# Round by Round: Substitutions in a Minibinder Against a RhoA-like GTPase

The target is the Ras-like GTP-binding protein rhoA from Biomphalaria; the sequence shown may be one domain of it.

Target sequence: MCWLSCCTGSIDPEEEILLRQKKAKNFNVAVVGDTGCGKTNLIYRFTRGKLPEKDTPSVLDTDEVEIIRKRDKIKLYIHDTSGDEGDARVRNLAYQNSDVIIICFSIDSEESRQNVVANWRTDIRHLCRDTPFLLVGTKRDTRGERGTKVVSKKDGAKTAKTIGAICYLEFSAFEGTRSNRQSKVIFGRAIQACLDNLDDALDDRGCCCC

Starting design, the first current lead: QLAYLIGLTKKDGKYYTVWKVRLPNGDDDDDDDDDDDNYDYIDIFTETDEDSEEFEEALENVPEFQ

Every structure and every outcome described here was computed, not measured in a laboratory.

## Round 1: A3G and L23Y

Binder residue A3, on the first strand, made a backbone hydrogen bond to target R181. L23, in a loop, lay against target G188 and Q192. The substitutions were A3G, which removed a methyl group, and L23Y, which brought in a larger aromatic ring.

Predicted binding was weaker, so the starting design remained the current lead. G3 kept the backbone hydrogen bond, while Y23 contacted target R189 and Q192 but no longer G188. Neighboring P24 lost its contact with R189. The bulkier ring may have crowded this loop, though the pair was not separated.

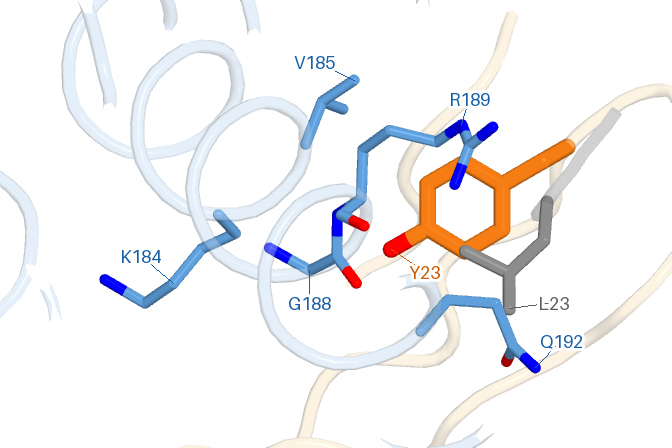
Close-up of L23Y with the old binder laid onto the new pose: old side chain gray, new one orange, and target residues K184, V185, G188, R189 and Q192 blue. These views use one predicted model apiece and draw its polar contacts as dashes; a bond that most other predictions lack is treated as absent in the text.

## Round 2: A3Y and T46Q

A3 came up again, this time as A3Y. The second substitution was T46Q, on the third strand, where T46 sat against target T47 and K184.

The pair was computed to be unfavorable, and the lead did not change. Y3 lay across target R181 and K184 but gave up the backbone hydrogen bond. Q46 turned to target R48 and hydrogen-bonded through its side chain to the backbone of G49. Binder residues L2 and W19 also lost contacts, with V185 and R181 respectively. The new contacts perhaps did not repay those losses, with a large side chain at position 3 a possible cause.

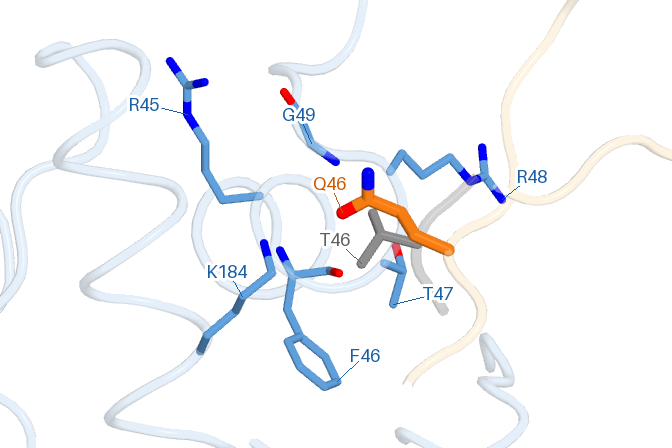
Close-up of T46Q, with target residues R45, F46, T47, R48, G49 and K184.

## Round 3: L5V and V21M

Both positions were on strands at the edge of the contact area. L5 only grazed target R181, and V21 came lightly near K184 and G188. L5V shortened one aliphatic side chain; V21M lengthened the other.

This combination was predicted to be damaging, and the lead was kept. M21 actually gained contact with target K184, V185 and G188, whereas V5 reached nothing steadily and L23 lost its hold on G188. The contacts do not clearly explain the result: more touching at position 21 did not bring stronger predicted binding.

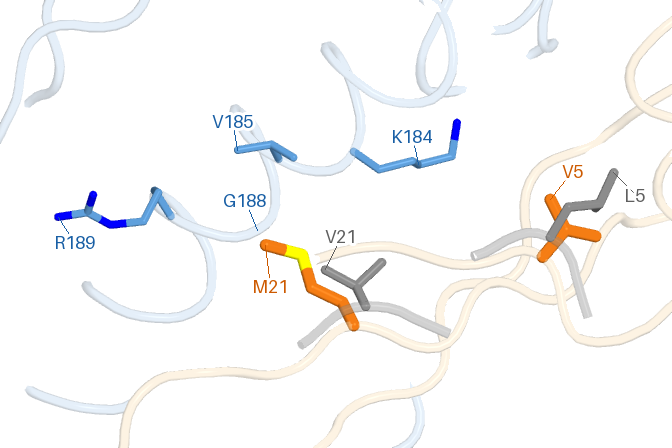
Close-up of V21M and L5V, with target residues K184, V185, G188 and R189.

## Round 4: I42L and I44S

Two isoleucines on the third strand were replaced. I42 was set against target I67, R69 and I191, and I44 against F46. I42L kept the side chain aliphatic, while I44S put a small polar group in place of a greasy one.

Predicted binding was far weaker, and the lead stood. The variant's placement on the target could not be modelled reliably, so its contacts cannot be read. One likely contributor is that serine offers little hydrophobic surface to the aromatic F46, but I42L may share the blame.

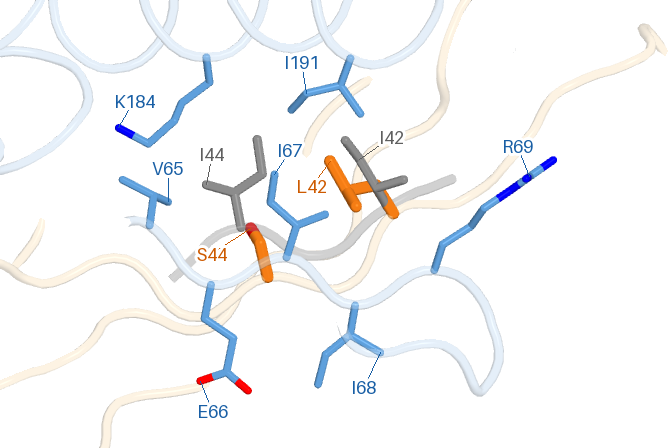
Close-up of I42L and I44S, the variant laid onto the earlier design's pose, with target residues V65, E66, I67, I68, R69, K184 and I191.

## Round 5: F45I and E47Q

F45, also on the third strand, shared a backbone-to-backbone hydrogen bond with target E66 and lay against E66 and I68. E47 touched T47 and R48 only lightly. F45I replaced an aromatic ring with a branched aliphatic chain, and E47Q removed a negative charge.

Together they were predicted to be advantageous, and both were carried forward into a new current lead. I45 preserved every contact of F45, while Q47 settled against target D63. The binder also shifted, gaining contacts from V21 and P24 to V185 but losing one from I44 to F46. Removing the negative charge at 47 may have eased repulsion from D63; how much each substitution contributed is unknown.

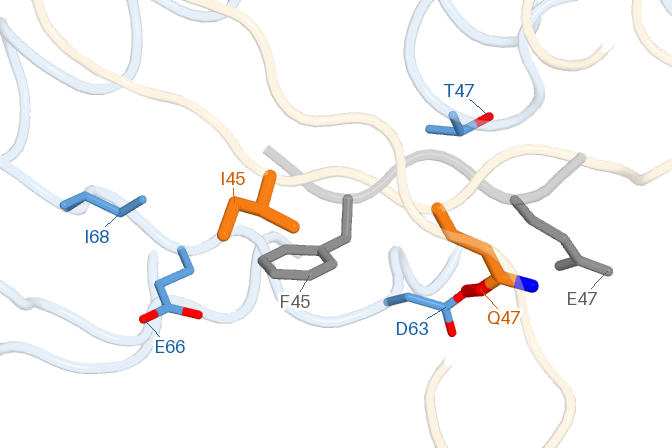
Close-up of F45I and E47Q, with target residues T47, D63, E66 and I68.

## Round 6: D30W and T46E

In the current lead, loop residue D30 formed a salt bridge with target K153. T46 rested on F46 and V65 and hydrogen-bonded to K184. D30W exchanged charge for a large aromatic ring; T46E added a negative charge.

The outcome was a large loss in predicted binding, and the lead was retained. W30 found no steady partner. E46 kept F46 and formed a salt bridge with K184, yet D49 lost its contacts with target R48 and K50. With one salt bridge lost and another gained, charge pairing alone does not account for so large a drop.

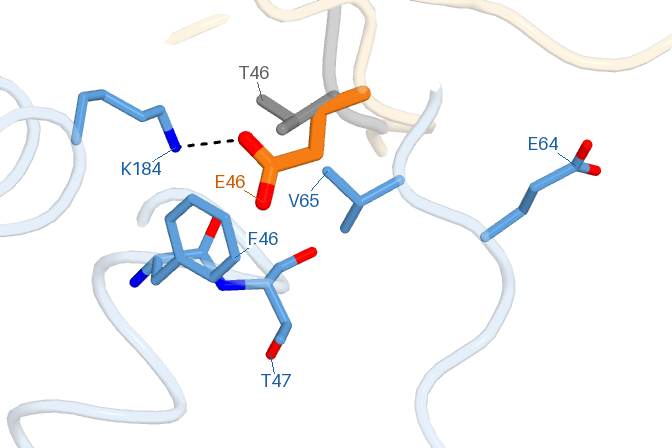
Close-up of T46E, with target residues F46, T47, E64, V65 and K184.

## Round 7: D40E and D49E

Two loop aspartates were each lengthened by one carbon, with their charge unchanged. D40 had a salt bridge with target R69. D49 had one with K50, together with a backbone-to-backbone hydrogen bond to R48 and contact with both residues.

The pair was predicted to be tolerated, with essentially no change, and the lead stayed as it was. E40 lost its steady contact. E49 lost the salt bridge but held on to everything else. Neither salt bridge, then, appears to be decisive in the model.

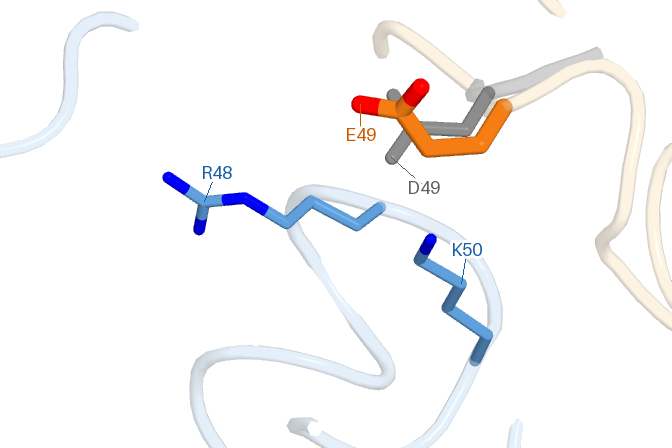
Close-up of D49E, with target residues R48 and K50.

## Round 8: E53K and E54F

On the binder's helix, E53 formed a salt bridge with target R45, while E54 contacted G49 and formed a salt bridge with K184. E53K reversed a charge, and E54F swapped a charge for an aromatic ring.

Predicted binding weakened, and neither substitution was kept. K53 had no steady contact, and F54 moved to target N180. The pose shifted, and V21 lost K184 and V185. Losing two negative charges opposite basic residues is a plausible reason, though the two positions were not tested apart.

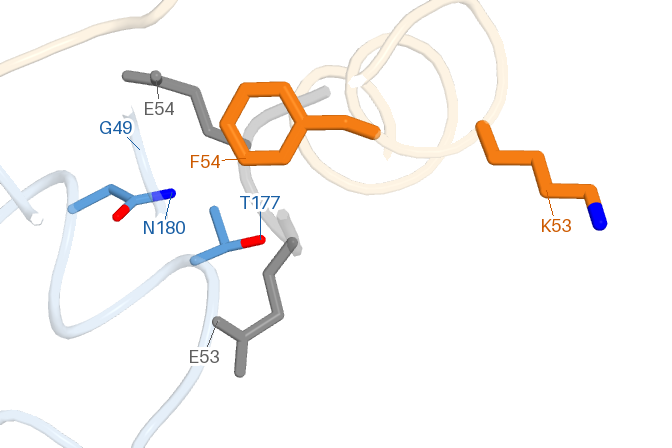
Close-up of E54F and E53K, the old binder laid onto the new pose, with target residues G49, T177 and N180.

## Round 9: D43Y and E64V

D43, on the third strand, lay against target I68 and shared a backbone-to-backbone hydrogen bond with it. E64, near the binder's end, touched nothing steadily. D43Y introduced a large aromatic side chain, and E64V a small aliphatic one.

The pair was computed to be favorable, and both substitutions joined the current lead. Y43 kept the backbone pairing with I68, reached target T8 and I11, and hydrogen-bonded to S10. V64 still had no steady contact. As the pose shifted, I6 met C7 and T8, and T9 met W3. The reach of tyrosine probably helped, but E64V cannot be ruled out as a contributor.

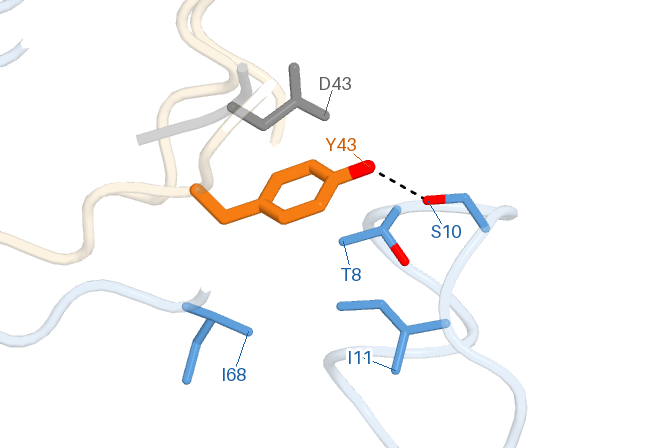
Close-up of D43Y, with target residues T8, S10, I11 and I68.

## Round 10: A3L and I6M

A3 again held its backbone hydrogen bond to target R181, and I6, on the same strand, sat against C7 and T8. A3L added bulk; I6M replaced a branched side chain with a longer, more flexible one.

The model judged the change unfavorable, so the lead was unaltered. L3 gained contact with R181 and K184 but lost the backbone hydrogen bond, and M6 lost both of its partners. Q1, L2 and T9 lost contacts as well. As with the tyrosine tried earlier, extra size at position 3 may have disturbed this edge.

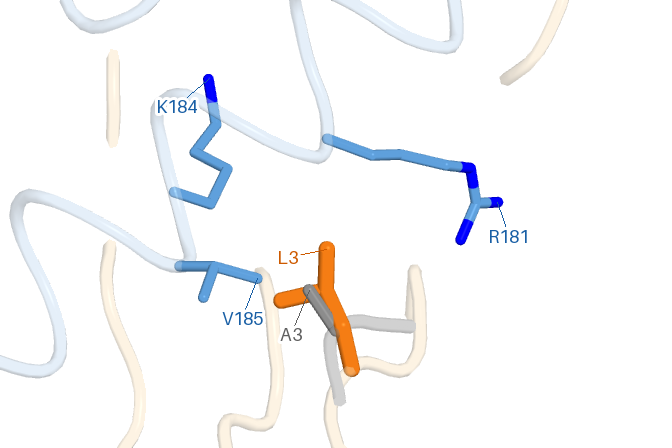
Close-up of A3L, with target residues R181, K184 and V185.

## Round 11: V18I and Y41F

V18, on the second strand, was in contact with target W3 and C7. Y41, on the third, had no steady contact. V18I added one carbon, and Y41F removed a hydroxyl group.

Predicted binding was about the same, and the lead was not replaced. I18 kept W3 but not C7, while F41 came lightly near target R69. Both changes were small and preserved the side chains' general character, which may be why they were tolerated.

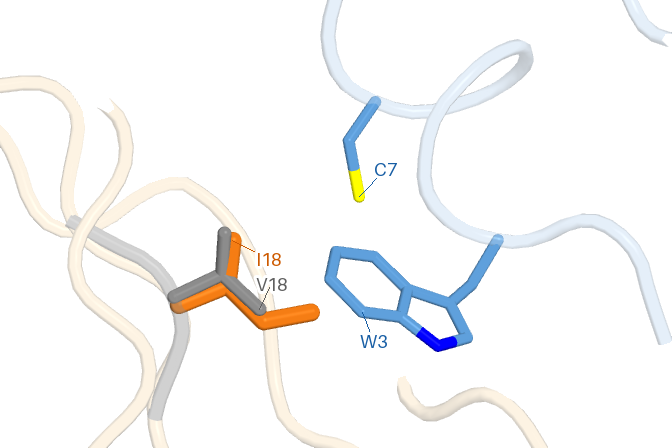
Close-up of V18I, with target residues W3 and C7.

## Round 12: E53W and F65K

E53 still formed its salt bridge with target R45. F65, close to the binder's end, covered W3, C6 and C7. E53W traded a charge for an aromatic ring, and F65K did the reverse.

This was predicted to be severely damaging, and the lead remained in place. No trustworthy placement emerged, so new contacts cannot be described. A charged lysine is poorly suited to the largely nonpolar surface that F65 covered, which may explain part of the drop; the lost charge at 53 may explain some too.

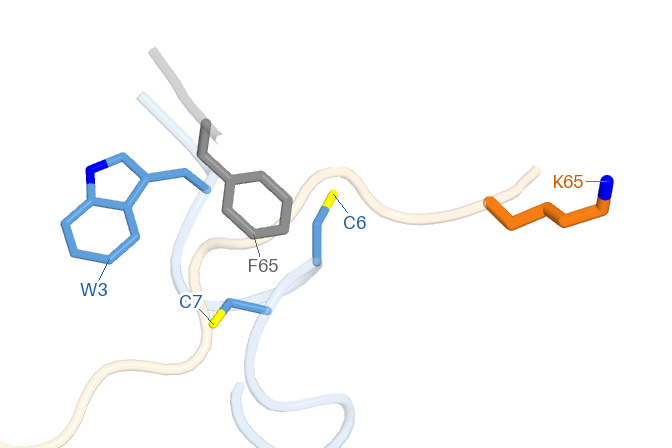
Close-up of F65K, the variant laid onto the earlier design's pose, with target residues W3, C6 and C7.

## Round 13: G7A and T46I

G7 only brushed target C7, and T46 was placed as before, against F46 and V65 with a hydrogen bond to K184. G7A added a methyl group, and T46I replaced the hydroxyl-bearing side chain with a purely aliphatic one.

The two were predicted to be tolerated, with no real gain, and were not adopted. A7 made fuller contact with C7. I46 kept F46 and V65 but lost the hydrogen bond. Isoleucine is close to threonine in shape, so the retained nonpolar contacts may have offset that loss.

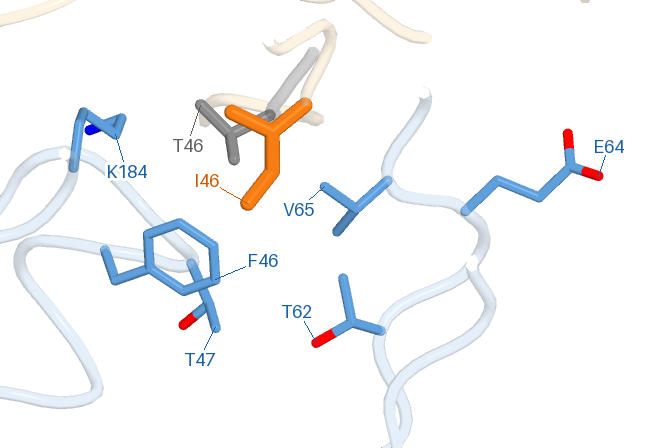
Close-up of T46I, with target residues F46, T47, T62, E64, V65 and K184.

## Round 14: D33G and Y41F

Neither D33, in a loop, nor Y41 had a steady contact with the target. D33G removed a charged side chain, and Y41F appeared for a second time.

Again there was no meaningful change in predicted binding, and the lead was kept. Both new residues were also without contacts. Elsewhere, T46 gained T47 while D49 lost R48. Since neither position met the target, a neutral result is unsurprising.

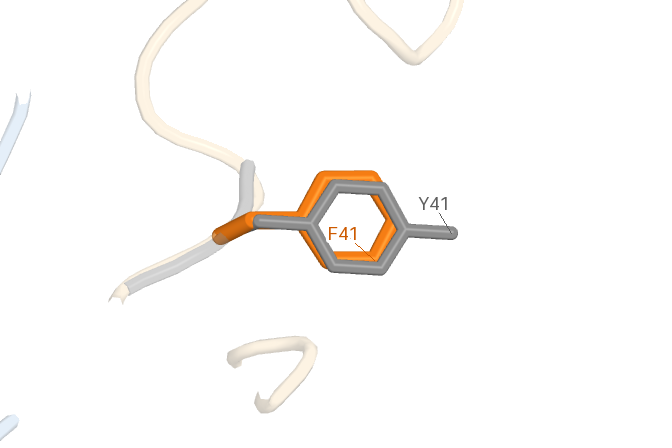
Close-up of Y41F; no target residue is close enough to be drawn.

## Round 15: Q1P and S52L

Q1 lay against target R181 at one end of the binder, and S52 sat on G49 and K50 in the loop before the helix. Q1P brought in a rigid ring; S52L put a larger, greasy side chain in place of a small polar one.

Predicted binding fell sharply, and the lead did not move. P1 only skimmed R181, and L52 lost its partners. The pose shifted, costing I6 its contacts with C7 and T8, and T9 its contact with W3. Leucine may simply be too large and nonpolar beside G49 and K50, but Q1P was not tested separately.

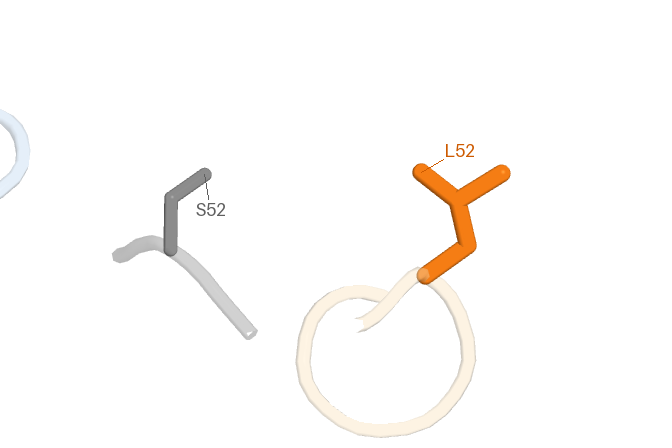
Close-up of S52L, the old binder laid onto the new pose; no target residue is close enough to be drawn.

## Round 16: Y4E and E57Q

Y4 barely reached target R181. E57, on the helix, lay against T177 and formed a salt bridge with R181. Y4E added a negative charge, while E57Q removed one.

The result was predicted to be neutral, and the lead carried on unchanged. E4 made no steady contact. Q57 stayed against T177 and hydrogen-bonded to it, but the salt bridge was gone. That polar replacement may have compensated for the lost charge pairing.

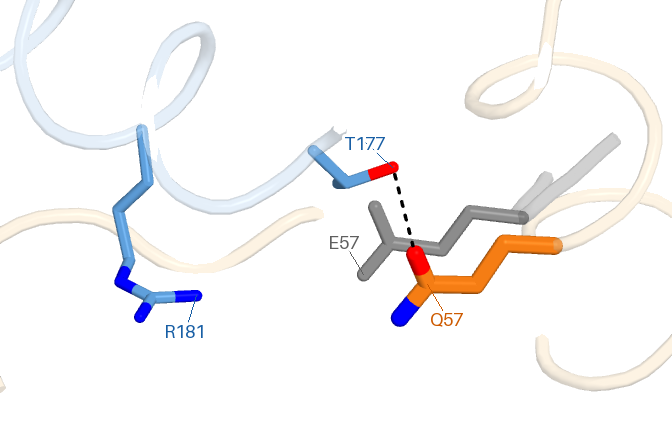
Close-up of E57Q, with target residues T177 and R181.

## Round 17: T9S and I45K

T9 touched target W3. I45, carried forward earlier, lay against W3 and E66 and kept its backbone-to-backbone hydrogen bond with E66. T9S trimmed a methyl group, and I45K replaced an aliphatic side chain with a charged one.

Predicted binding was weaker, and I45 stayed in the lead. K45 lost all of those contacts and came only faintly near D63 and E64, despite their opposite charge. S9 lost W3, as did V18, and I6 lost C7 and T8. Lysine is probably too polar to replace isoleucine beside W3, though T9S may have contributed.

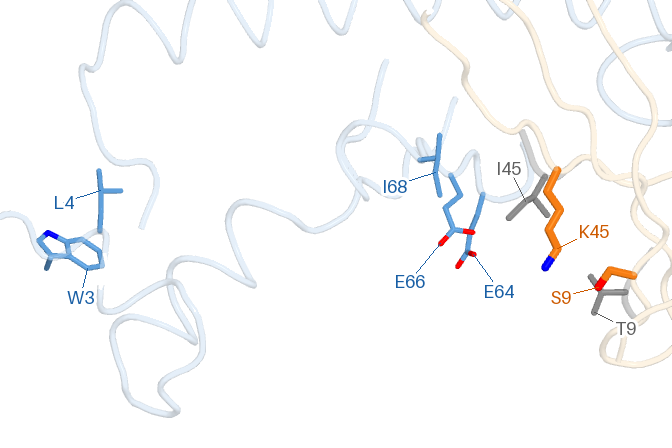
Close-up of I45K and T9S, with target residues W3, L4, E64, E66 and I68.

## Round 18: P24T and T46W

P24 lay against target R189 and made a backbone hydrogen bond to Q192. T46 retained its contacts with F46, V65 and K184. P24T replaced the ring with a small polar side chain, and T46W added the largest aromatic one.

The pair was computed to be unfavorable, and the lead held. T24 kept the backbone hydrogen bond but lost R189. W46 spread over T47, D63, E64 and V65 and hydrogen-bonded to the backbone of T47, yet lost F46 and K184. D49 also lost R48. Tryptophan's size may have disturbed this strand.

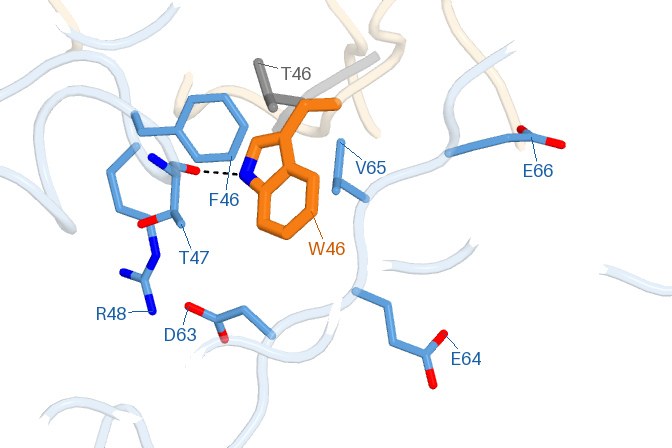
Close-up of T46W, with target residues F46, T47, R48, D63, E64, V65 and E66.

## The final design

The best design overall was the lead from round 9, which carried F45I, E47Q, D43Y and E64V. Its predicted binding was far stronger than that of the starting design.

Final design: QLAYLIGLTKKDGKYYTVWKVRLPNGDDDDDDDDDDDNYDYIYIITQTDEDSEEFEEALENVPVFQ

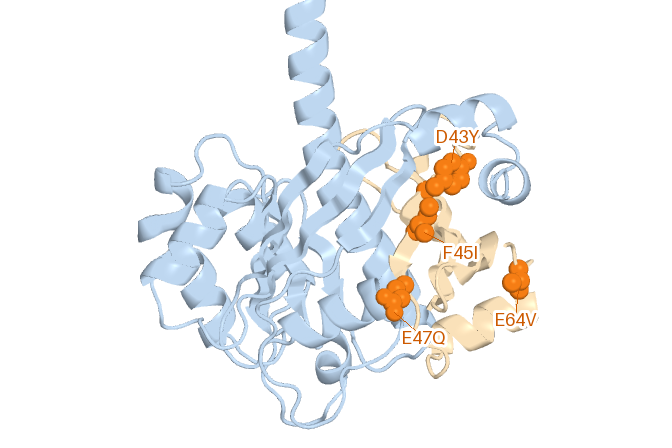
The whole final complex, target pale blue and binder pale orange, with the side chains that differ from the start as orange spheres.

## What this target wants from a binder

The predictions favor a third strand that pairs with target E66 and I68 through its backbone and presents mostly aliphatic side chains. I42 and I44 are best left alone, although they were tested only together. Position 45 favors isoleucine over lysine, and probably over phenylalanine. Position 43 favors a tyrosine that can reach T8, S10 and I11. At 46, threonine or isoleucine looks suitable; glutamine, glutamate and tryptophan all appeared in weaker pairs.

Around target W3, C6 and C7, the predictions favor nonpolar residues: F65, I6, and valine or isoleucine at 18. Lysine at 65 is best avoided.

Near the basic residues R45 and K184, they favor keeping E53 and E54. Both replacements at 53 came in unfavorable pairs. Not every charge matters equally, since D40, D49 and E57 tolerated changes that cost them salt bridges.

At the edges, alanine is the safest choice at position 3: glycine, tyrosine and leucine all appeared in weaker pairs. Keeping Q1, L23, P24 and S52 is also prudent, though none was tested alone. More contact is not a reliable guide by itself, as V21M and T46W suggest. Because every round changed two residues, testing the substitutions singly would be the clearest next step.